The starting design was a 78-residue minibinder of three helices, set against the strands and an adjoining loop of a DUF7352 domain-containing protein from Gammaproteobacteria. Every structure and binding outcome described here was computed, not measured.

Target sequence: MKTIHQYQLANDKQVTSLALREGFRIVRCEYVVAQKRVYLWVEEPLKIDLPVSEHQFMVVGSGVPVPVSHCYVDTAVDPFGPEAFHVYQVVNNAASATDEERSVHRPPAESALRLSA

Starting binder: GGELRRLSERIQRENERPDRPAMREISAGHSVAELKRYLANNRAMLRYYAGDPKLAHTYRFYIRVFEEVIREKERAQQ

In silico complex, binder last:
Amino acid sequence: MKTIHQYQLANDKQVTSLALREGFRIVRCEYVVAQKRVYLWVEEPLKIDLPVSEHQFMVVGSGVPVPVSHCYVDTAVDPFGPEAFHVYQVVNNAASATDEERSVHRPPAESALRLSA
Amino acid sequence: GGELRRLSERIQRENERPDRPAMREISAGHSVAELKRYLANNRAMLRYYAGDPKLAHTYRFYIRVFEEVIREKERAQQ
């Protein structure tokens, strides 16, 4: 037994953590105009004995740089404008996060890369 | 059977478009002239992204919704 769940993702540059059951499959994303949010459709097993783990996603606009470690998922588009919203799965490589960046007083590496590109 | 599976897969794809009612309601709040501009833009984007099956599918859906709402608004004004 399995089903499709929908999850609202945070706005630009904010990370959304989803608790997903092992065996999940990302179906697609979509921009929901009424909510001004990107939603993610995920197919999940209904077996309650399967483990659940955290998976992190972010939404960025076109031309916004992201760390090379992040994995592209899907693109949602606004039917009323030219805007495209690209969903990436956040992969936290230790090389991209330094001790100074953990202090949160500097832009995160993804924010700094986006501003300088 | 293949026919039952194929029908089930089509119904599932259509049900994966939960944005349709909200998009129709928002579109109804726009003028016919504005909707025709959005329709033209979406048709141009479909041509541009014709090689991307996911985006092309999305733009075909948007085009269908805009066409439906335009027809409904034009009939209501007659």
């Amino acid at each position: 037994m399995k089903t499709i769940h929908q999850y609202q993702l945070a706005n630009d540059k904010q990370v959304t953590s989803l608790a997903l059951r092992e065996g999940f499959r990302i179906v697609r994303c979509e921009y929901v105009v009424a909510q001004k949010r990107v939603y993610l459709w995920v197919e999940e097993p209904l077996k309650i004995d399967l483990p659940v783990s955290e998976h992190q996603f972010m939404v960025v606009g076109s031309g916004v740089p992201v760390p090379v470690s992040h994995c592209y998922v899907d693109t949602a588009v606004d039917p009323f404008g030219p805007e495209a919203f690209h969903v990436y799965q956040v992969v936290n490589n230790a090389a991209s996060a330094t001790d100074e960046e953990r202090s949160v007083h500097r832009p995160p590496a993804e924010s700094a890369l986006r501003l300088s590109a | 059977g293949g026919e039952l599976r194929r029908l089930s897969e089509r119904i599932q794809r259509e049900n994966e478009r939960p944005d349709r009612p909200a998009m129709r309601e928002i579109s109804a709040g726009h003028s016919v002239a504005e909707l025709k501009r959005y329709l033209a833009n979406n048709r141009a984007m479909l041509r541009y992204y014709a090689g991307d099956p996911k985006l092309a599918h999305t733009y075909r859906f948007y085009i269908r919704v805009f066409e439906e709402v335009i027809r409904e608004k034009e009939r209501a004004q007659q």

The binder gathered around target loop residues P79 and F80, using M23, I26, H30, Y38 and F66, while its N42 hydrogen-bonded to the backbone of P79. From helix 3, L55 rested on target T75, and Y59 and Y62 on target V77. In helix 1, R17 formed a salt bridge with target E30.

## Trial 1: Q12V

In the Q12V variant, predicted binding was about as strong as in the starting design. This helix 1 glutamine had no steady contact, and valine only grazed target I4. The pose shifted, bringing binder I11 against target R28 but breaking the R17 salt bridge and a hydrogen bond from binder Y62. Gains and losses may have cancelled, and the mutation was not kept.

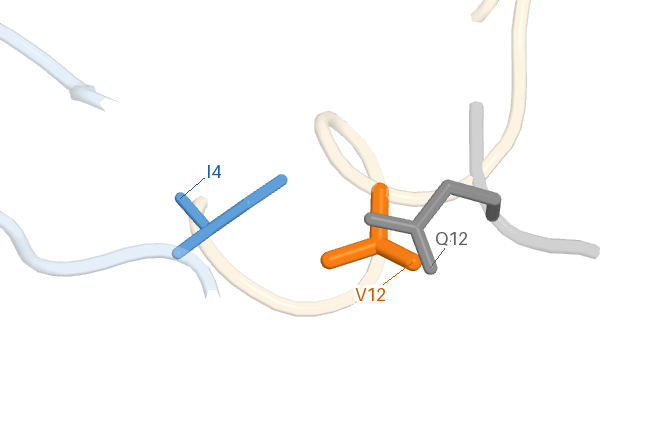
Q12V beside target I4, with the old side chain in gray, the new one in orange and target residues in blue. These views use one predicted model apiece and draw its polar contacts as dashes; the text follows the consensus of the predictions, so the two can differ.

## Trial 2: K54R

Predicted affinity decreased after K54R, relative to the starting design. The helix 3 lysine had only brushed target D74. Arginine preserved the charge, but the variant could not be placed on the target with confidence, so no contacts explained the loss.

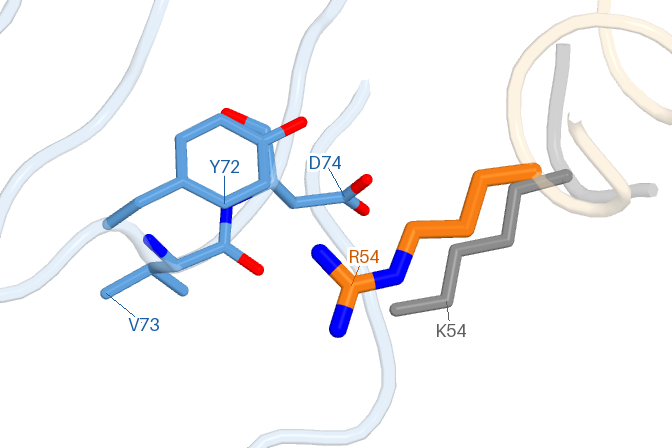
K54R near target Y72, V73 and D74, with the variant laid onto the earlier pose.

## Trial 3: I26S

With I26S built in, the binder was modelled as a looser partner. In helix 1, isoleucine had lain against target V33, A34 and F80; serine reached only F80, and the pose moved. A small polar side chain was probably a poor cover for this hydrophobic patch.

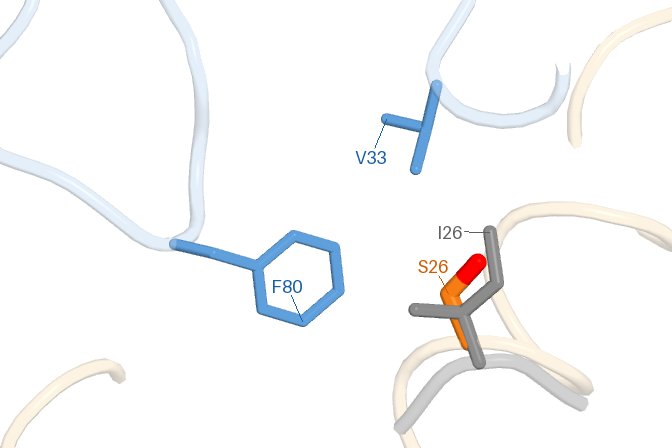
I26S with target V33 and F80, the old binder laid onto the new pose.

## Trial 4: D52S

In the D52S variant, computed binding was far stronger than in the starting design. Neither residue at this loop position held a steady target contact, so the effect appeared indirect. Nearby, binder K54 gained hydrogen bonds to the backbones of target C29 and T75, and binder L55 reached target V77. Binder D19 also no longer sat near the like charge of target E30. Removing the aspartate may have freed K54 to engage the target. This became the best design so far.

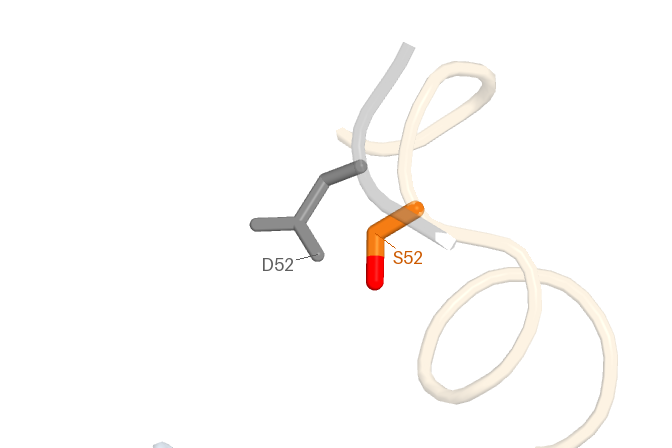
D52S, with no target residue close enough to be drawn.

## Trial 5: A22V

Predicted affinity fell sharply after A22V, compared with the D52S design. The helix 1 alanine had lightly touched target A34, whereas valine made no steady contact. That small difference hardly explained so large a loss. Valine branches close to the backbone and may have fitted the helix poorly.

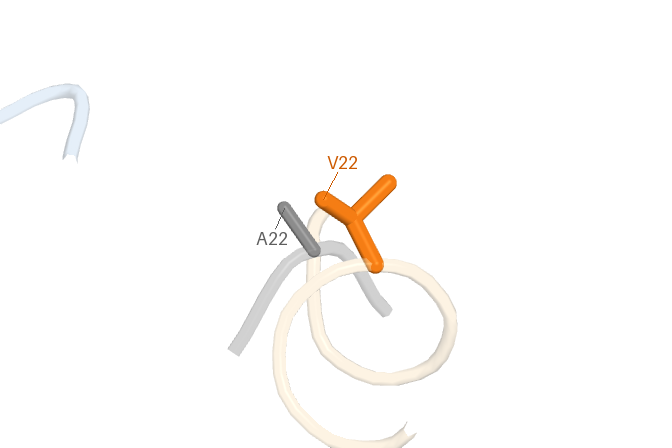
A22V, with the old binder laid onto the new pose and no target residue near enough to draw.

## Trial 6: Y62L

Introducing Y62L made the binder a looser predicted partner than the best design so far. The helix 3 tyrosine had contacted target V77 and P79 and hydrogen-bonded to the V77 backbone. Leucine kept only the P79 contact. In the shifted pose, binder E3 gained contacts with target V32, V33 and A34, but binder K54 lost its backbone hydrogen bonds. The tyrosine seemed to help hold helix 3 in place.

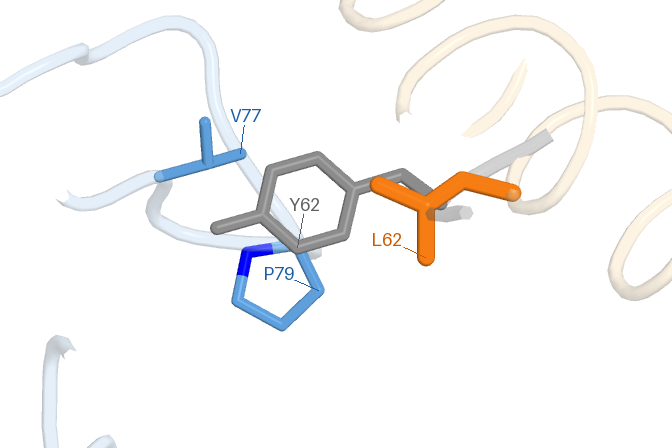
Y62L with target V77 and P79, the old binder laid onto the new pose.

## Trial 7: Y38R

In the Y38R variant, modelled binding was weaker than in the best design so far. Arginine preserved this helix 2 position's contact with target F80 and added a hydrogen bond to its backbone. At target V33, binder D19 gained a backbone hydrogen bond while binder I26 lost contact. An aromatic ring may have suited F80 better than a flexible, charged chain, despite the added bonds.

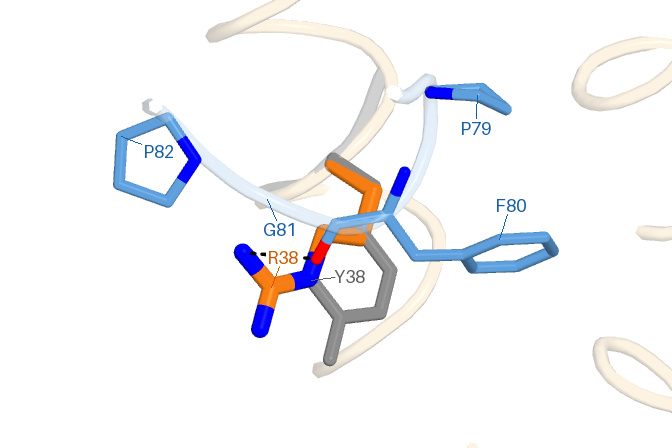
Y38R with target P79, F80, G81 and P82, the old binder laid onto the new pose.

## Trial 8: Y62F

Computed affinity dropped steeply following Y62F, with the best design so far as reference. Phenylalanine still lay against target V77 and P79, but without a hydroxyl it lost the hydrogen bond to the V77 backbone. Binder K54 also lost its bond to target C29. Since only the hydroxyl was removed, this pointed to its importance, although the contacts did not explain why phenylalanine fared worse than leucine.

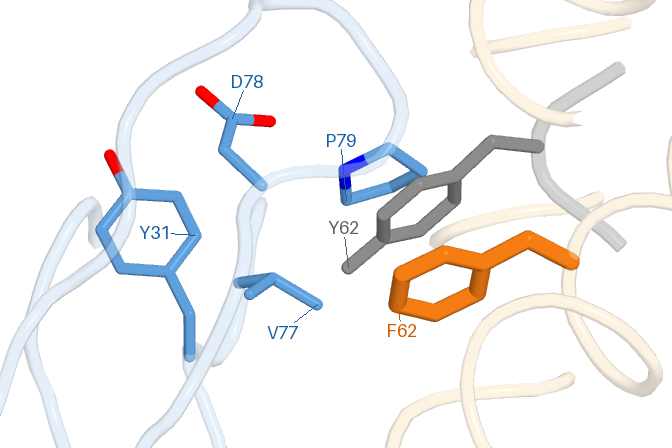
Y62F among target Y31, V77, D78 and P79.

## Trial 9: Y59L

With Y59L built in, the binder was predicted to be a tighter partner. Both side chains at this helix 3 position contacted target V77. The differences lay elsewhere: binder N41 and N42 settled against target P82, and binder D19 replaced I26 against target V33. The smaller leucine may have let the helices seat better while preserving a hydrophobic contact. The best design so far now carried D52S+Y59L.

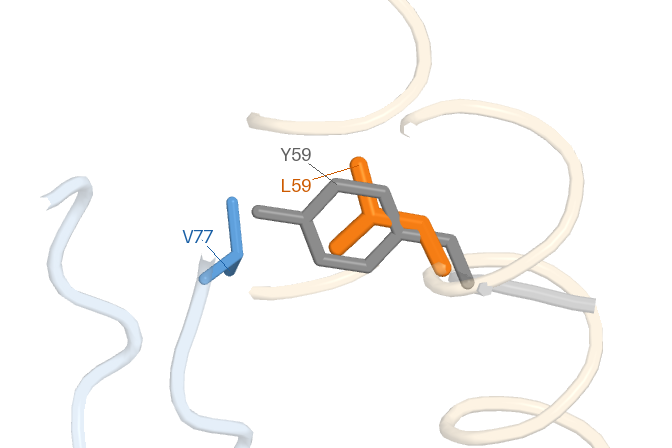
Y59L beside target V77.

## Trial 10: A22Q

In the A22Q variant, predicted binding was about as strong as in D52S+Y59L. Alanine by now rested against target A34, and glutamine did the same, while binder I26 took back the target V33 contact from D19. Tolerance of this longer, helix-friendly residue suggested that valine's problem had been shape more than size. Alanine was retained.

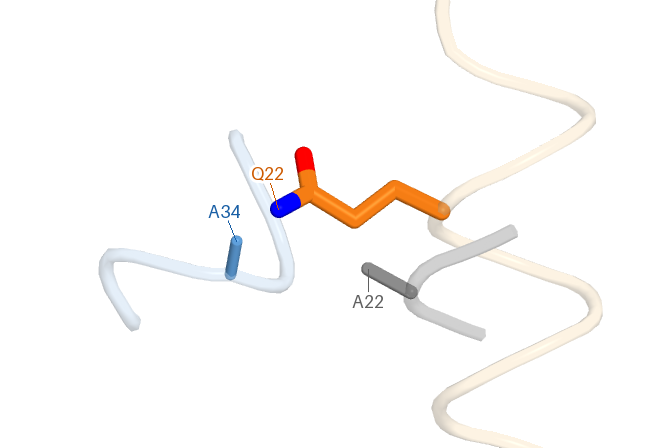
A22Q beside target A34.

## Trial 11: N42K

Modelled affinity declined after N42K, relative to the best design so far. The helix 2 asparagine had hydrogen-bonded to the backbone of target P79 and touched P82. Lysine bonded instead to the backbones of target D78 and G81 and lay against P79. The pose shifted, and binder N41 lost its own bond to target G81. The short amide probably matched the spacing of this loop better.

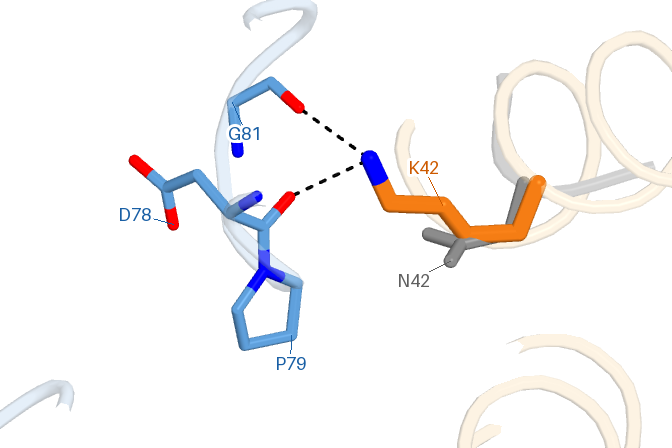
N42K with target D78, P79 and G81, the old binder laid onto the new pose.

## Trial 12: M45W

Introducing M45W gave the target a looser predicted partner. In helix 2, methionine had contacted target V77, P82 and E83, and tryptophan added target D78 and L113. Binder R17 also regained its salt bridge, but binder N41 and N42 came away from target P82. The rigid ring may have won its wider reach by disturbing its neighbours' fit.

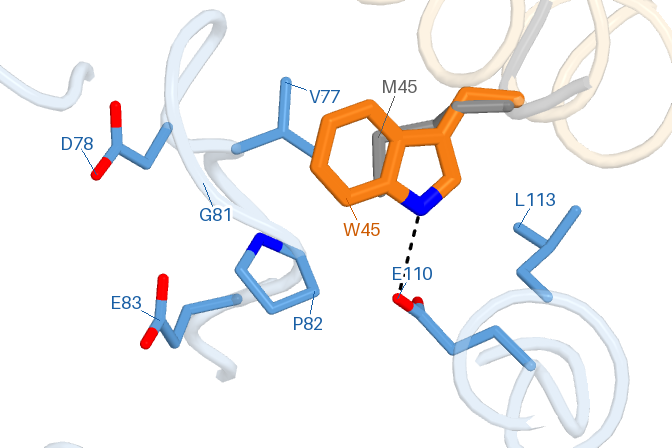
M45W with target residues including V77, D78, P82, E83 and L113, the old binder laid onto the new pose.

## Trial 13: L55A

In the L55A variant, computed binding was weaker than in the best design so far. The helix 3 leucine had covered target T75 and V77, whereas alanine held no steady contact. A regained salt bridge between binder R17 and target E30 apparently did not make up for the lost nonpolar packing.

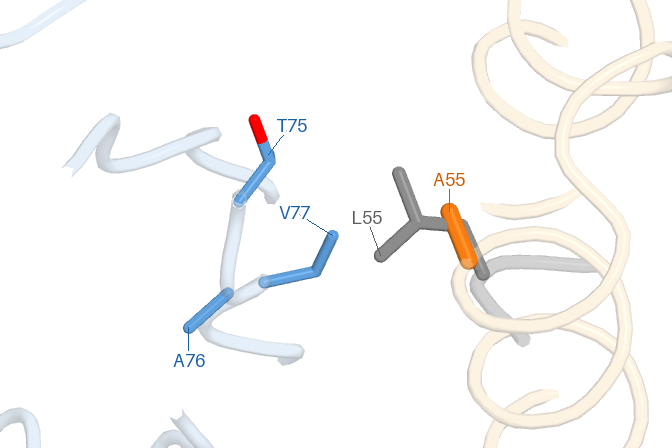
L55A with target T75, A76 and V77.

## Trial 14: D19N

Predicted affinity increased following D19N, compared with D52S+Y59L. Asparagine kept this helix 1 position's contact with target V33 and added hydrogen bonds to the backbones of target Y31 and V33. Unlike aspartate, its amide can donate as well as accept hydrogen bonds, and it brings no negative charge near target E30; both features probably helped. Earlier in the helix, L4 and L7 gained contact with target V27, and L7 with target I4. The mutation joined the best design so far.

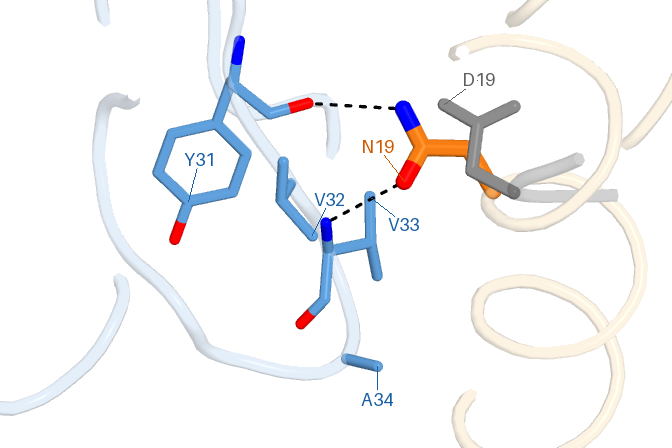
D19N with target Y31, V32, V33 and A34.

## Trial 15: Y62L

Built into D19N+D52S+Y59L, Y62L again made a looser partner in the prediction. This time leucine touched both target V77 and P79, but the hydrogen bond to the V77 backbone was still lost. Binder L4 and L7 also left target V27. As before, hydrophobic contact alone seemed unable to replace the tyrosine.

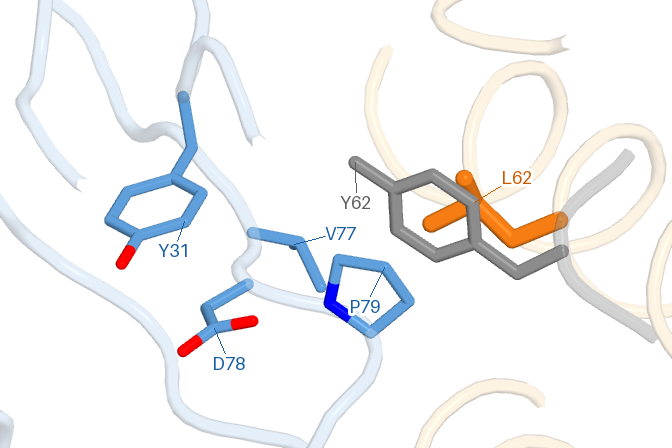
Y62L among target Y31, V77, D78 and P79.

## Trial 16: S27Y

In the S27Y variant, modelled binding was far weaker than in the best design so far. The helix 1 serine had only skimmed target F80, and tyrosine made fuller contact. However, the pose shifted, breaking hydrogen bonds from binder S8 and Q12 to target R28, and from binder N19 to target Y31. The added bulk may have levered helix 1 out of position.

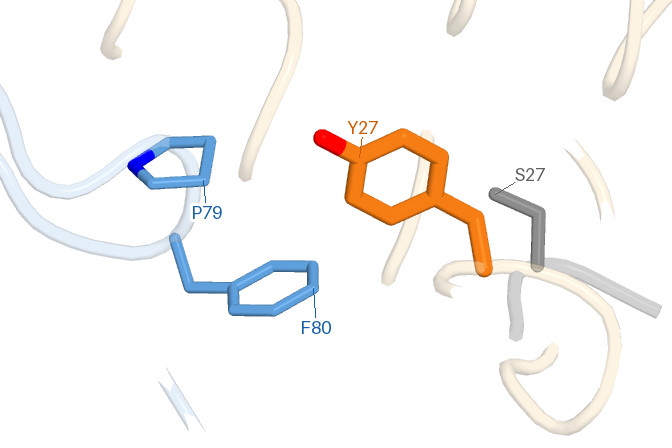
S27Y with target P79 and F80, the old binder laid onto the new pose.

## Trial 17: L55K

Computed affinity decreased after L55K, relative to the best design so far. Lysine kept leucine's contact with target T75 and added a salt bridge to target D74. The binder moved, however: its R17 and N19 engaged target E30, while its L4 and L7 lost their hydrophobic contacts. The new charge pairs apparently did not repay that loss.

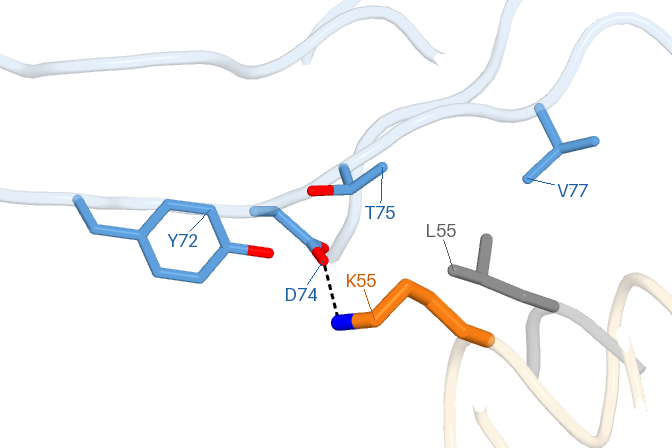
L55K with target Y72, D74, T75 and V77.

## The final design

The best design overall was D19N+D52S+Y59L, predicted to bind far better than the starting design.

Final binder: GGELRRLSERIQRENERPNRPAMREISAGHSVAELKRYLANNRAMLRYYAGSPKLAHTLRFYIRVFEEVIREKERAQQ

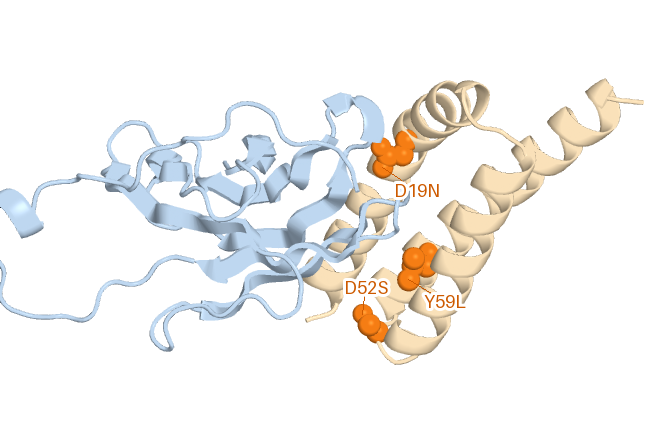
The final complex, with the target in pale blue, the binder in pale orange and the side chains that differ from the start as orange spheres.

## What this target wants from a binder

The predictions favored hydrophobic cover for target P79 and F80, supplied by binder M23, I26, Y38 and F66. They preferred methionine to tryptophan at binder position 45, and leucine to the alternatives tried at 55 and 59. Binder L4, L7 and I11 covered another patch around target I4 and V27, though they were never mutated.

They also favored well-placed hydrogen bonds to the target backbone: from tyrosine at binder position 62 to V77, asparagine at 42 to P79, asparagine at 19 to Y31 and V33, and lysine at 54 to C29 and T75. That lysine also paired with target E30 and D74. Neutral residues did better than aspartate at binder positions 19 and 52, even though 52 made no steady contact.

The changes to avoid, by these predictions, were removing the hydroxyl of binder Y62, shrinking I26 or L55, placing valine at 22, adding large rings at 27 or 45, and putting long positive side chains at 38, 42 or 55. Several of these added a local contact while costing others elsewhere, so the favored side chains were those that let the whole interface stay seated.